Researcher: The target is thioredoxin from Clavicipitaceae: MAGSMTQIESVEEFDTLLRKSQNLVADFTSGWCKPCGFITPKYNALAQQYSNVKFVVVNVDKNPVLSRRYDVKELPTFLLFRRSRKVDVCYGLDEDALETKVKKLASKTN

The starting nanobody, numbered sequentially along its chain, is: DVQLQASGGGSVQAGGSLRLSCVASQNISDFVALGWYRQVPGSQRERVALIVSDKITYAGSVEGRFTISRDNAKNSIYLQMNNLKPEDSAVYYCRAVDNFQYWGQGTQVTVSS

Modeller: All structures and binding effects here are predictions rather than measurements, and they may be mistaken.

Researcher: What happens with tyrosine in place of Asn99, in the binder's CDR3?

Modeller: Asn99 hydrogen-bonds through its backbone to the target's Lys54. The mutant is far less likely to bind, by the model, and has no reliable placement on the target. The ring may be hard to accommodate in this version of the loop.

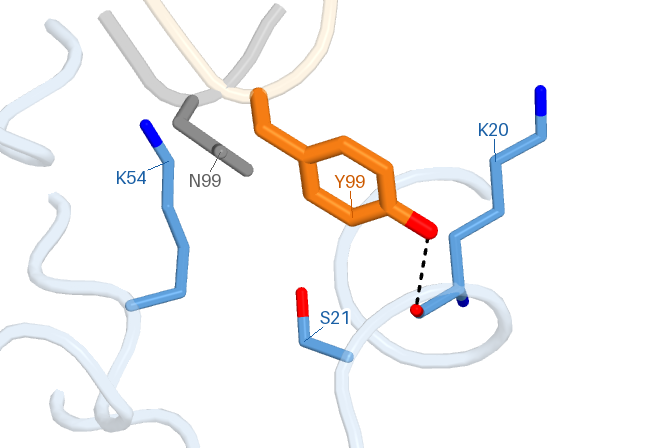
Tyrosine in place of Asn99 near target Lys20, Ser21 and Lys54, with the old side chain gray, the new one orange and target residues blue. Each close-up shows one of several predicted models, with close polar atoms joined by dashes; the text follows the consensus of the predictions, so the two can differ.

Researcher: And leucine in place of Gln101, in the same loop?

Modeller: Gln101 lies along target Ser4, Met5 and Thr6, pairing backbones with Ser4 and hydrogen-bonding to the backbone of Met5 and Gln7. The modelled interaction gets much weaker, with no dependable pose. Leucine lacks the amide that probably anchors this stretch.

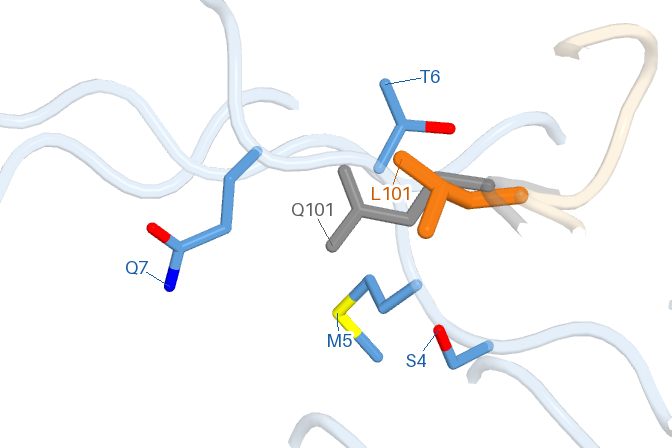
Leucine in place of Gln101, beside target Ser4, Met5, Thr6 and Gln7.

Researcher: What about tyrosine in place of Asn99 together with tryptophan in place of Tyr102?

Modeller: Asn99 has its bond to Lys54, while Tyr102, also in CDR3, rests on target Ala2 and Gly3. This mutant is more likely to bind, by the model, and becomes the current lead. Tyr99 keeps the Lys54 bond, packs against that residue and hydrogen-bonds to the backbone of target Ser51 and Val53. The binder's Lys55 gains a salt bridge to Glu12. Trp102 touches the same residues as before, so its contacts don't explain why Tyr99 now helps or is tolerated.

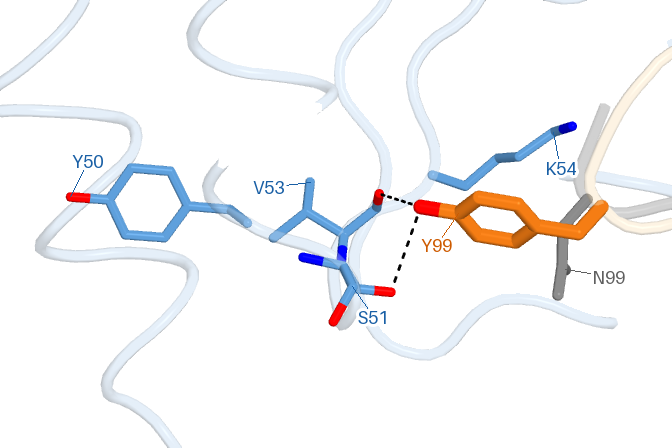
Tyrosine in place of Asn99, with target Tyr50, Ser51, Val53 and Lys54.

Researcher: Next, lysine in place of the binder's Arg95?

Modeller: This CDR3 arginine forms a salt bridge with target Glu13, packs against Glu9 and hydrogen-bonds to the Gln7 backbone. The modelled interaction weakens sharply, and the complex becomes uncertain. Charge alone seems insufficient, perhaps because arginine's broad guanidinium group can serve several partners at once.

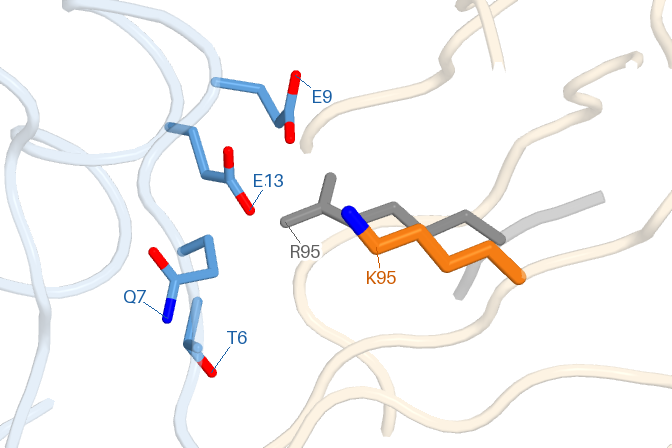
Lysine in place of Arg95, near target Gln7, Glu9 and Glu13.

Researcher: How does isoleucine in place of Val52, in CDR2, fare?

Modeller: Val52 sits against Glu12 and Glu13 on a target helix. By the model, the mutant is less likely to bind than the current lead. No clear pose emerges, but there may be little room for an extra carbon.

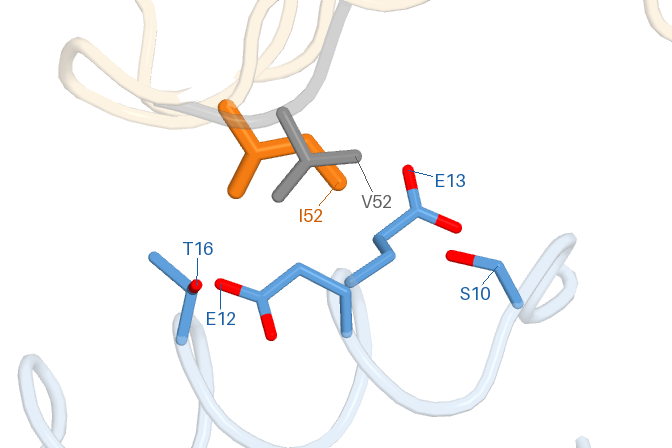
Isoleucine in place of Val52, next to target Glu12 and Glu13.

Researcher: And asparagine in place of Arg95?

Modeller: That again changes the binder's link to Gln7, Glu9 and Glu13. The modelled interaction gets far weaker, without a trustworthy pose. Asparagine is neutral, so it cannot form the salt bridge, and it is probably too short to span those partners.

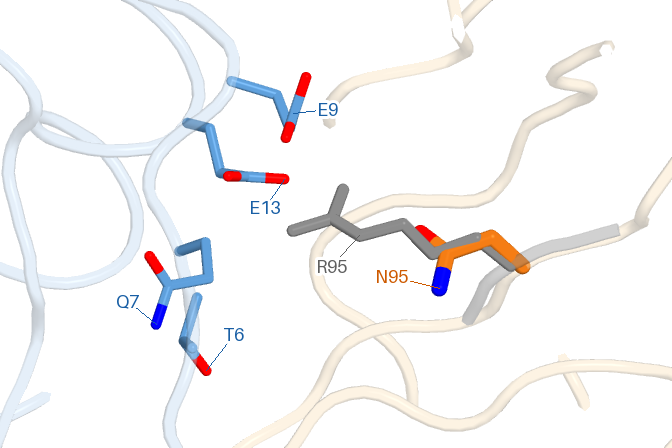
Asparagine in place of Arg95, overlaid on the earlier pose near target Gln7, Glu9 and Glu13.

Researcher: What about histidine in place of Arg95?

Modeller: The same salt bridge and backbone bond are involved. This mutant too is much less likely to bind, by the model, and its position is unresolved. A short, mostly uncharged ring presumably cannot match arginine's reach and bonding geometry.

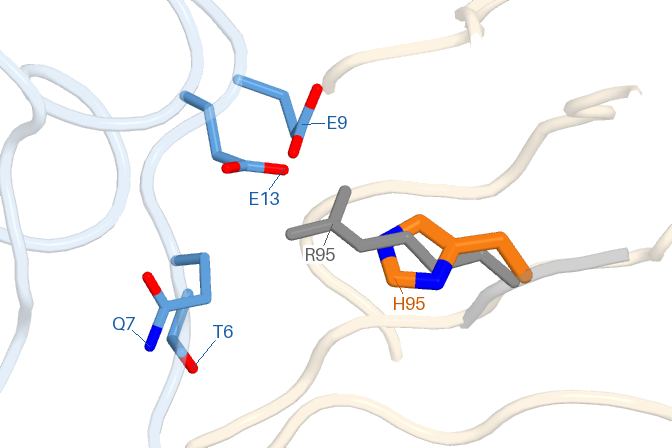
Histidine in place of Arg95, overlaid on the earlier pose beside target Gln7, Glu9 and Glu13.

Researcher: Suppose CDR2 has isoleucine in place of Val52 and proline in place of Ser53?

Modeller: Val52 packs against target Glu12 and Glu13, whereas Ser53 only grazes Thr16 and Arg19. The modelled interaction gets much weaker, with no settled pose. The setback exceeds that of isoleucine alone, so proline may add strain by restricting the loop's backbone.

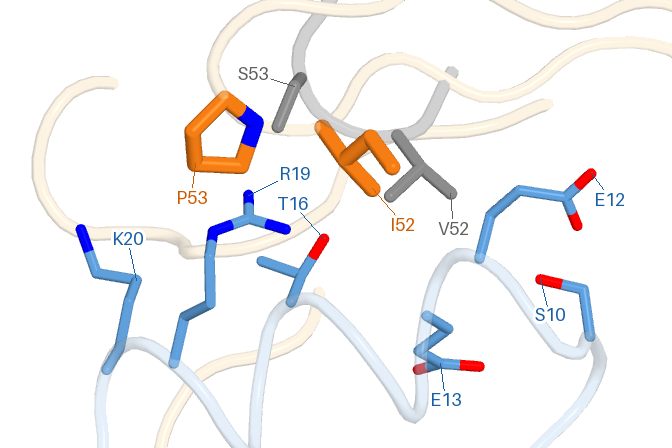
Isoleucine and proline in place of Val52 and Ser53, near target Glu12, Glu13, Thr16 and Arg19.

Researcher: What does leucine in place of Phe100 do?

Modeller: Phe100, in CDR3, lies against target Gly3 and Ser4. The modelled interaction gets stronger, making this the current lead. Leu100 covers the same residues, but neighbouring Tyr99 shifts. It gives up its hydrogen bonds to target Val53 and Lys54, bonds to Thr6 and the Lys20 backbone, and packs against Lys20. The smaller side chain may let the loop settle differently.

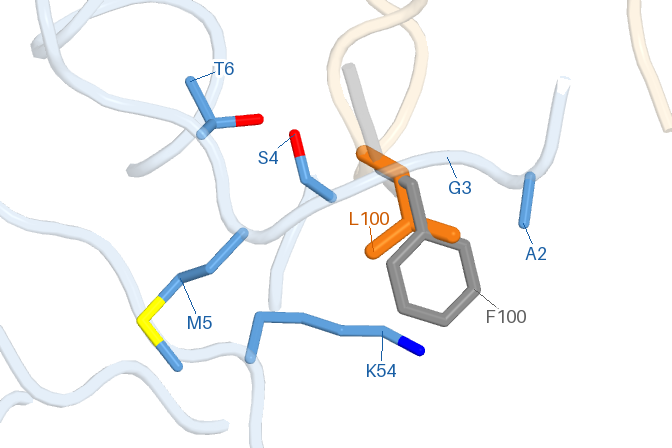
Leucine in place of Phe100, with target Gly3, Ser4, Thr6 and Lys54.

Researcher: Then glycine in place of Leu100, with phenylalanine in place of Trp102?

Modeller: Together these binder residues cover target Ala2, Gly3 and Ser4. By the model, binding becomes far less likely, and no convincing pose remains. Both replacements remove packing surface and glycine may loosen the loop, but their effects can't be separated.

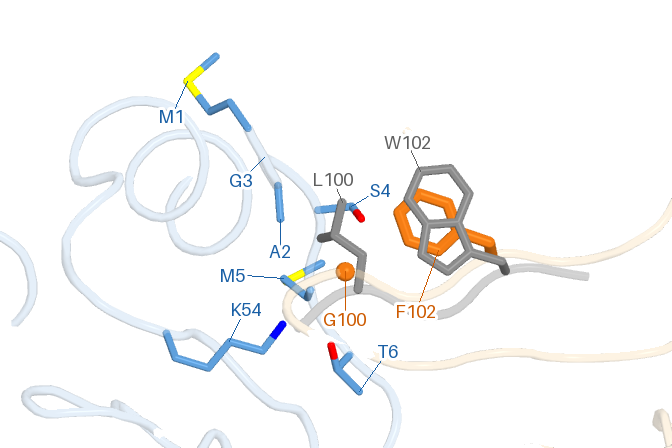
Glycine and phenylalanine in place of Leu100 and Trp102, near target Ala2, Gly3 and Ser4.

Researcher: And threonine in place of both Leu100 and Gln101?

Modeller: Leu100 contacts target Gly3 and Ser4, and Gln101 makes hydrogen bonds from Ser4 through Gln7. The modelled interaction is greatly weakened, leaving the arrangement uncertain. Threonine may be too short for glutamine's role, although either replacement could be responsible.

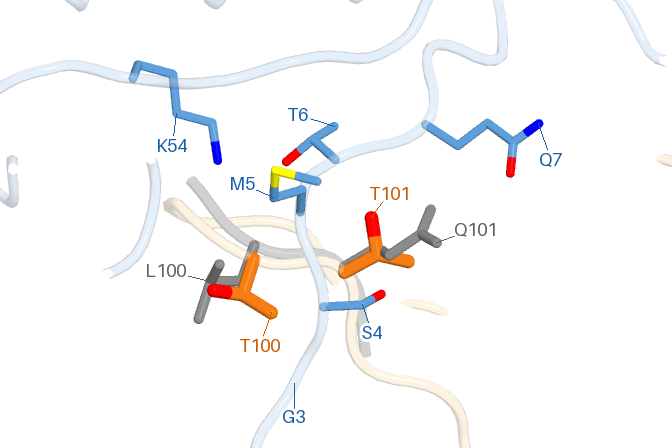
Threonines in place of Leu100 and Gln101, along target Gly3 to Gln7.

Researcher: What about asparagine in place of the binder's Val52?

Modeller: Valine provides the packing against Glu12 and Glu13. The mutant is far less likely to bind, by the model, and lacks a credible pose. Taken with isoleucine, this suggests a spot suited to a small nonpolar group, despite the target's charges.

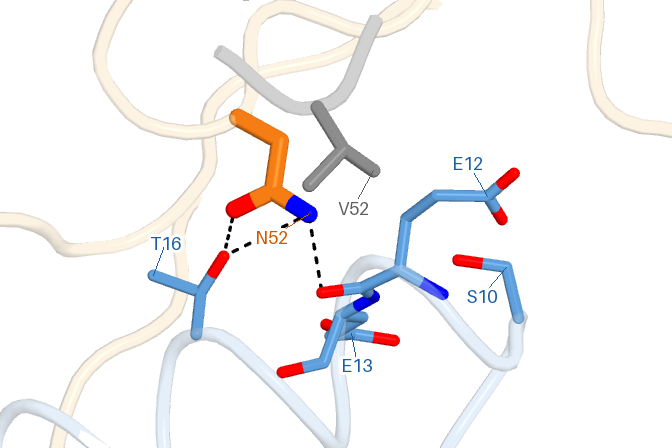
Asparagine in place of Val52, beside target Glu12 and Glu13.

Researcher: In CDR1, how about leucine in place of Val32?

Modeller: Val32 nestles against Thr16, Leu17 and Lys20 on the target helix. The modelled interaction gets substantially weaker, and no firm placement is found. Leucine is also nonpolar, so its greater length and different branching are the likely problem.

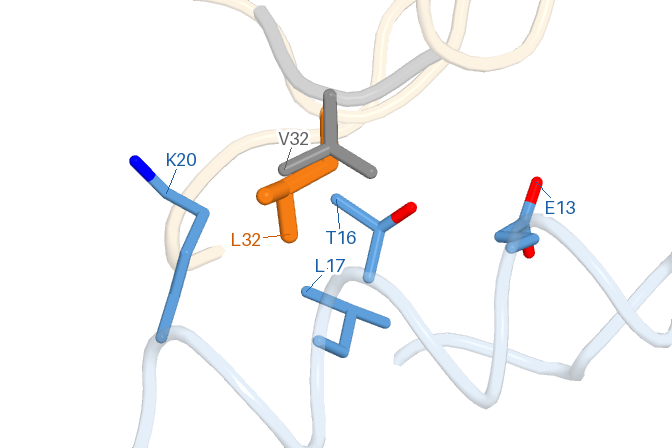
Leucine in place of Val32, overlaid on the earlier pose near target Thr16, Leu17 and Lys20.

Researcher: And glutamine in place of Leu50, in CDR2?

Modeller: Leu50 makes only glancing contact with target Glu9, Ser10 and Glu13. The mutant is more likely to bind, by the model, and takes over as the current lead. Gln50 hydrogen-bonds to Ser10 and Glu13, so an amide seems to suit this polar patch. That apparently outweighs losing the bond from binder Tyr37 to Glu9 and Tyr99's contacts with Lys20.

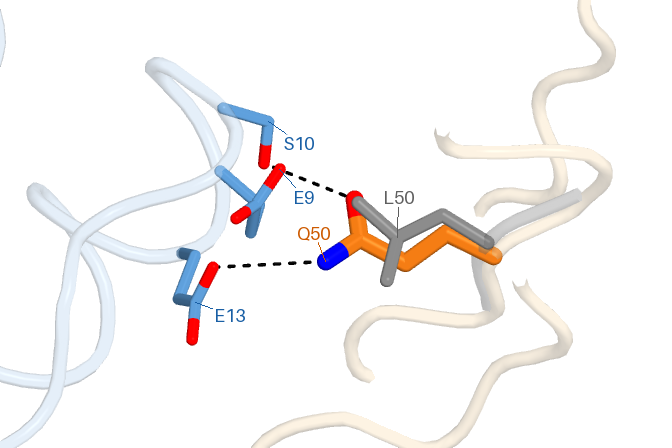
Glutamine in place of Leu50, facing target Glu9, Ser10 and Glu13.

Researcher: What happens with valine in place of Ile28?

Modeller: This CDR1 residue has no lasting contact with the target. The modelled interaction is essentially unchanged, so the current lead keeps isoleucine. Valine makes no steady contact either, which probably explains the indifference.

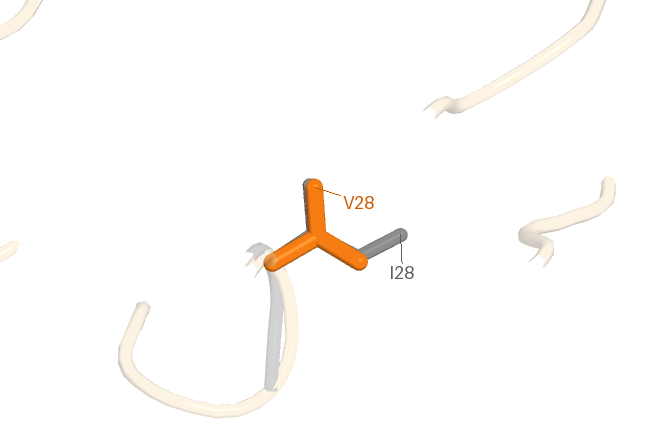
Valine in place of Ile28, with no target residue close enough to show.

Researcher: And serine in place of Val97, in CDR3?

Modeller: In the current lead, Val97 packs against target Leu17. The modelled interaction gets stronger, and the replacement is kept. Ser97 hydrogen-bonds to Glu13, while Gln50 loses its own bond there. Binder Asp98 gains a backbone bond to Thr6, and Asp1 and Val2 gain contacts with the target's N-terminus, though Gln101 loses some with Ser4 and Met5. A small hydroxyl plausibly suits the nearby carboxylate and lets the loop adjust.

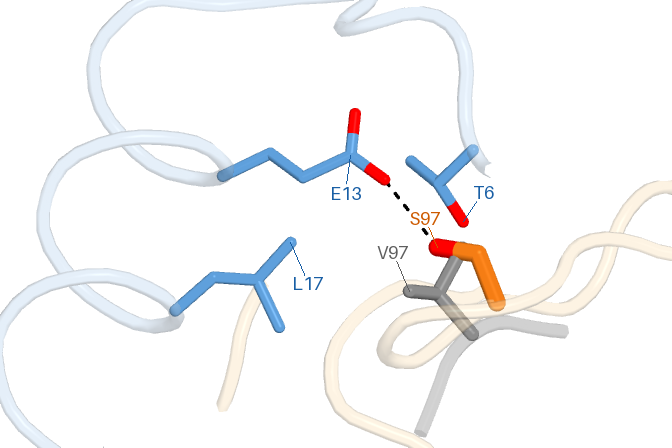
Serine in place of Val97, among target Thr6, Glu13 and Leu17.

Researcher: Which design comes out best overall?

Modeller: That one, which carries Gln50, Ser97, Tyr99, Leu100 and Trp102. It has a confidently predicted interface and is far more likely to bind than the starting nanobody, by the model. Its sequence is: DVQLQASGGGSVQAGGSLRLSCVASQNISDFVALGWYRQVPGSQRERVAQIVSDKITYAGSVEGRFTISRDNAKNSIYLQMNNLKPEDSAVYYCRASDYLQWWGQGTQVTVSS

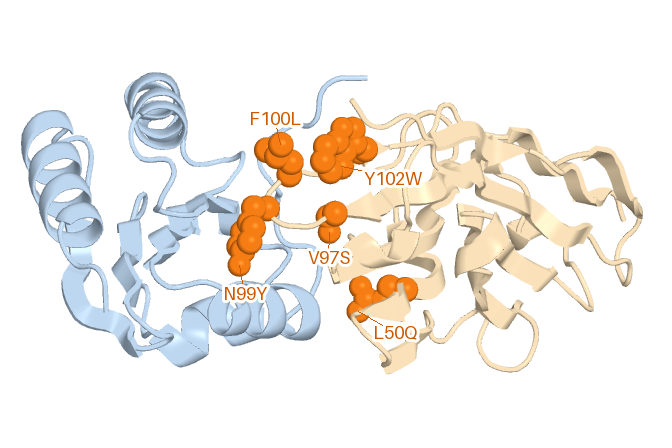
The final complex, with the target pale blue, the binder pale orange and side chains that differ from the start as orange spheres.

Researcher: So what does this target want from a binder?

Modeller: The predictions favor a CDR3 that runs along the target's N-terminal stretch, hydrogen-bonding to its backbone. Gln101 supplies an amide there, Leu100 and Trp102 supply packing around Gly3, and Tyr99 reaches toward Leu17, Lys20, Ser21 and Lys54. Tyr99 is favored only in designs that also have Trp102.

Around target Ser10 and Glu13, the predictions favor polar partners: arginine at binder position 95 for the salt bridge, with Gln50 and Ser97 for hydrogen bonds. Against the helix, they favor compact valines at 32 and 52.

They argue against replacing Arg95, even with lysine, and against enlarging either valine, making position 52 polar or putting leucine at 101. Proline at 53 and the paired reductions in side-chain size at 100 to 102 are also disfavored, though those are seen only in combination.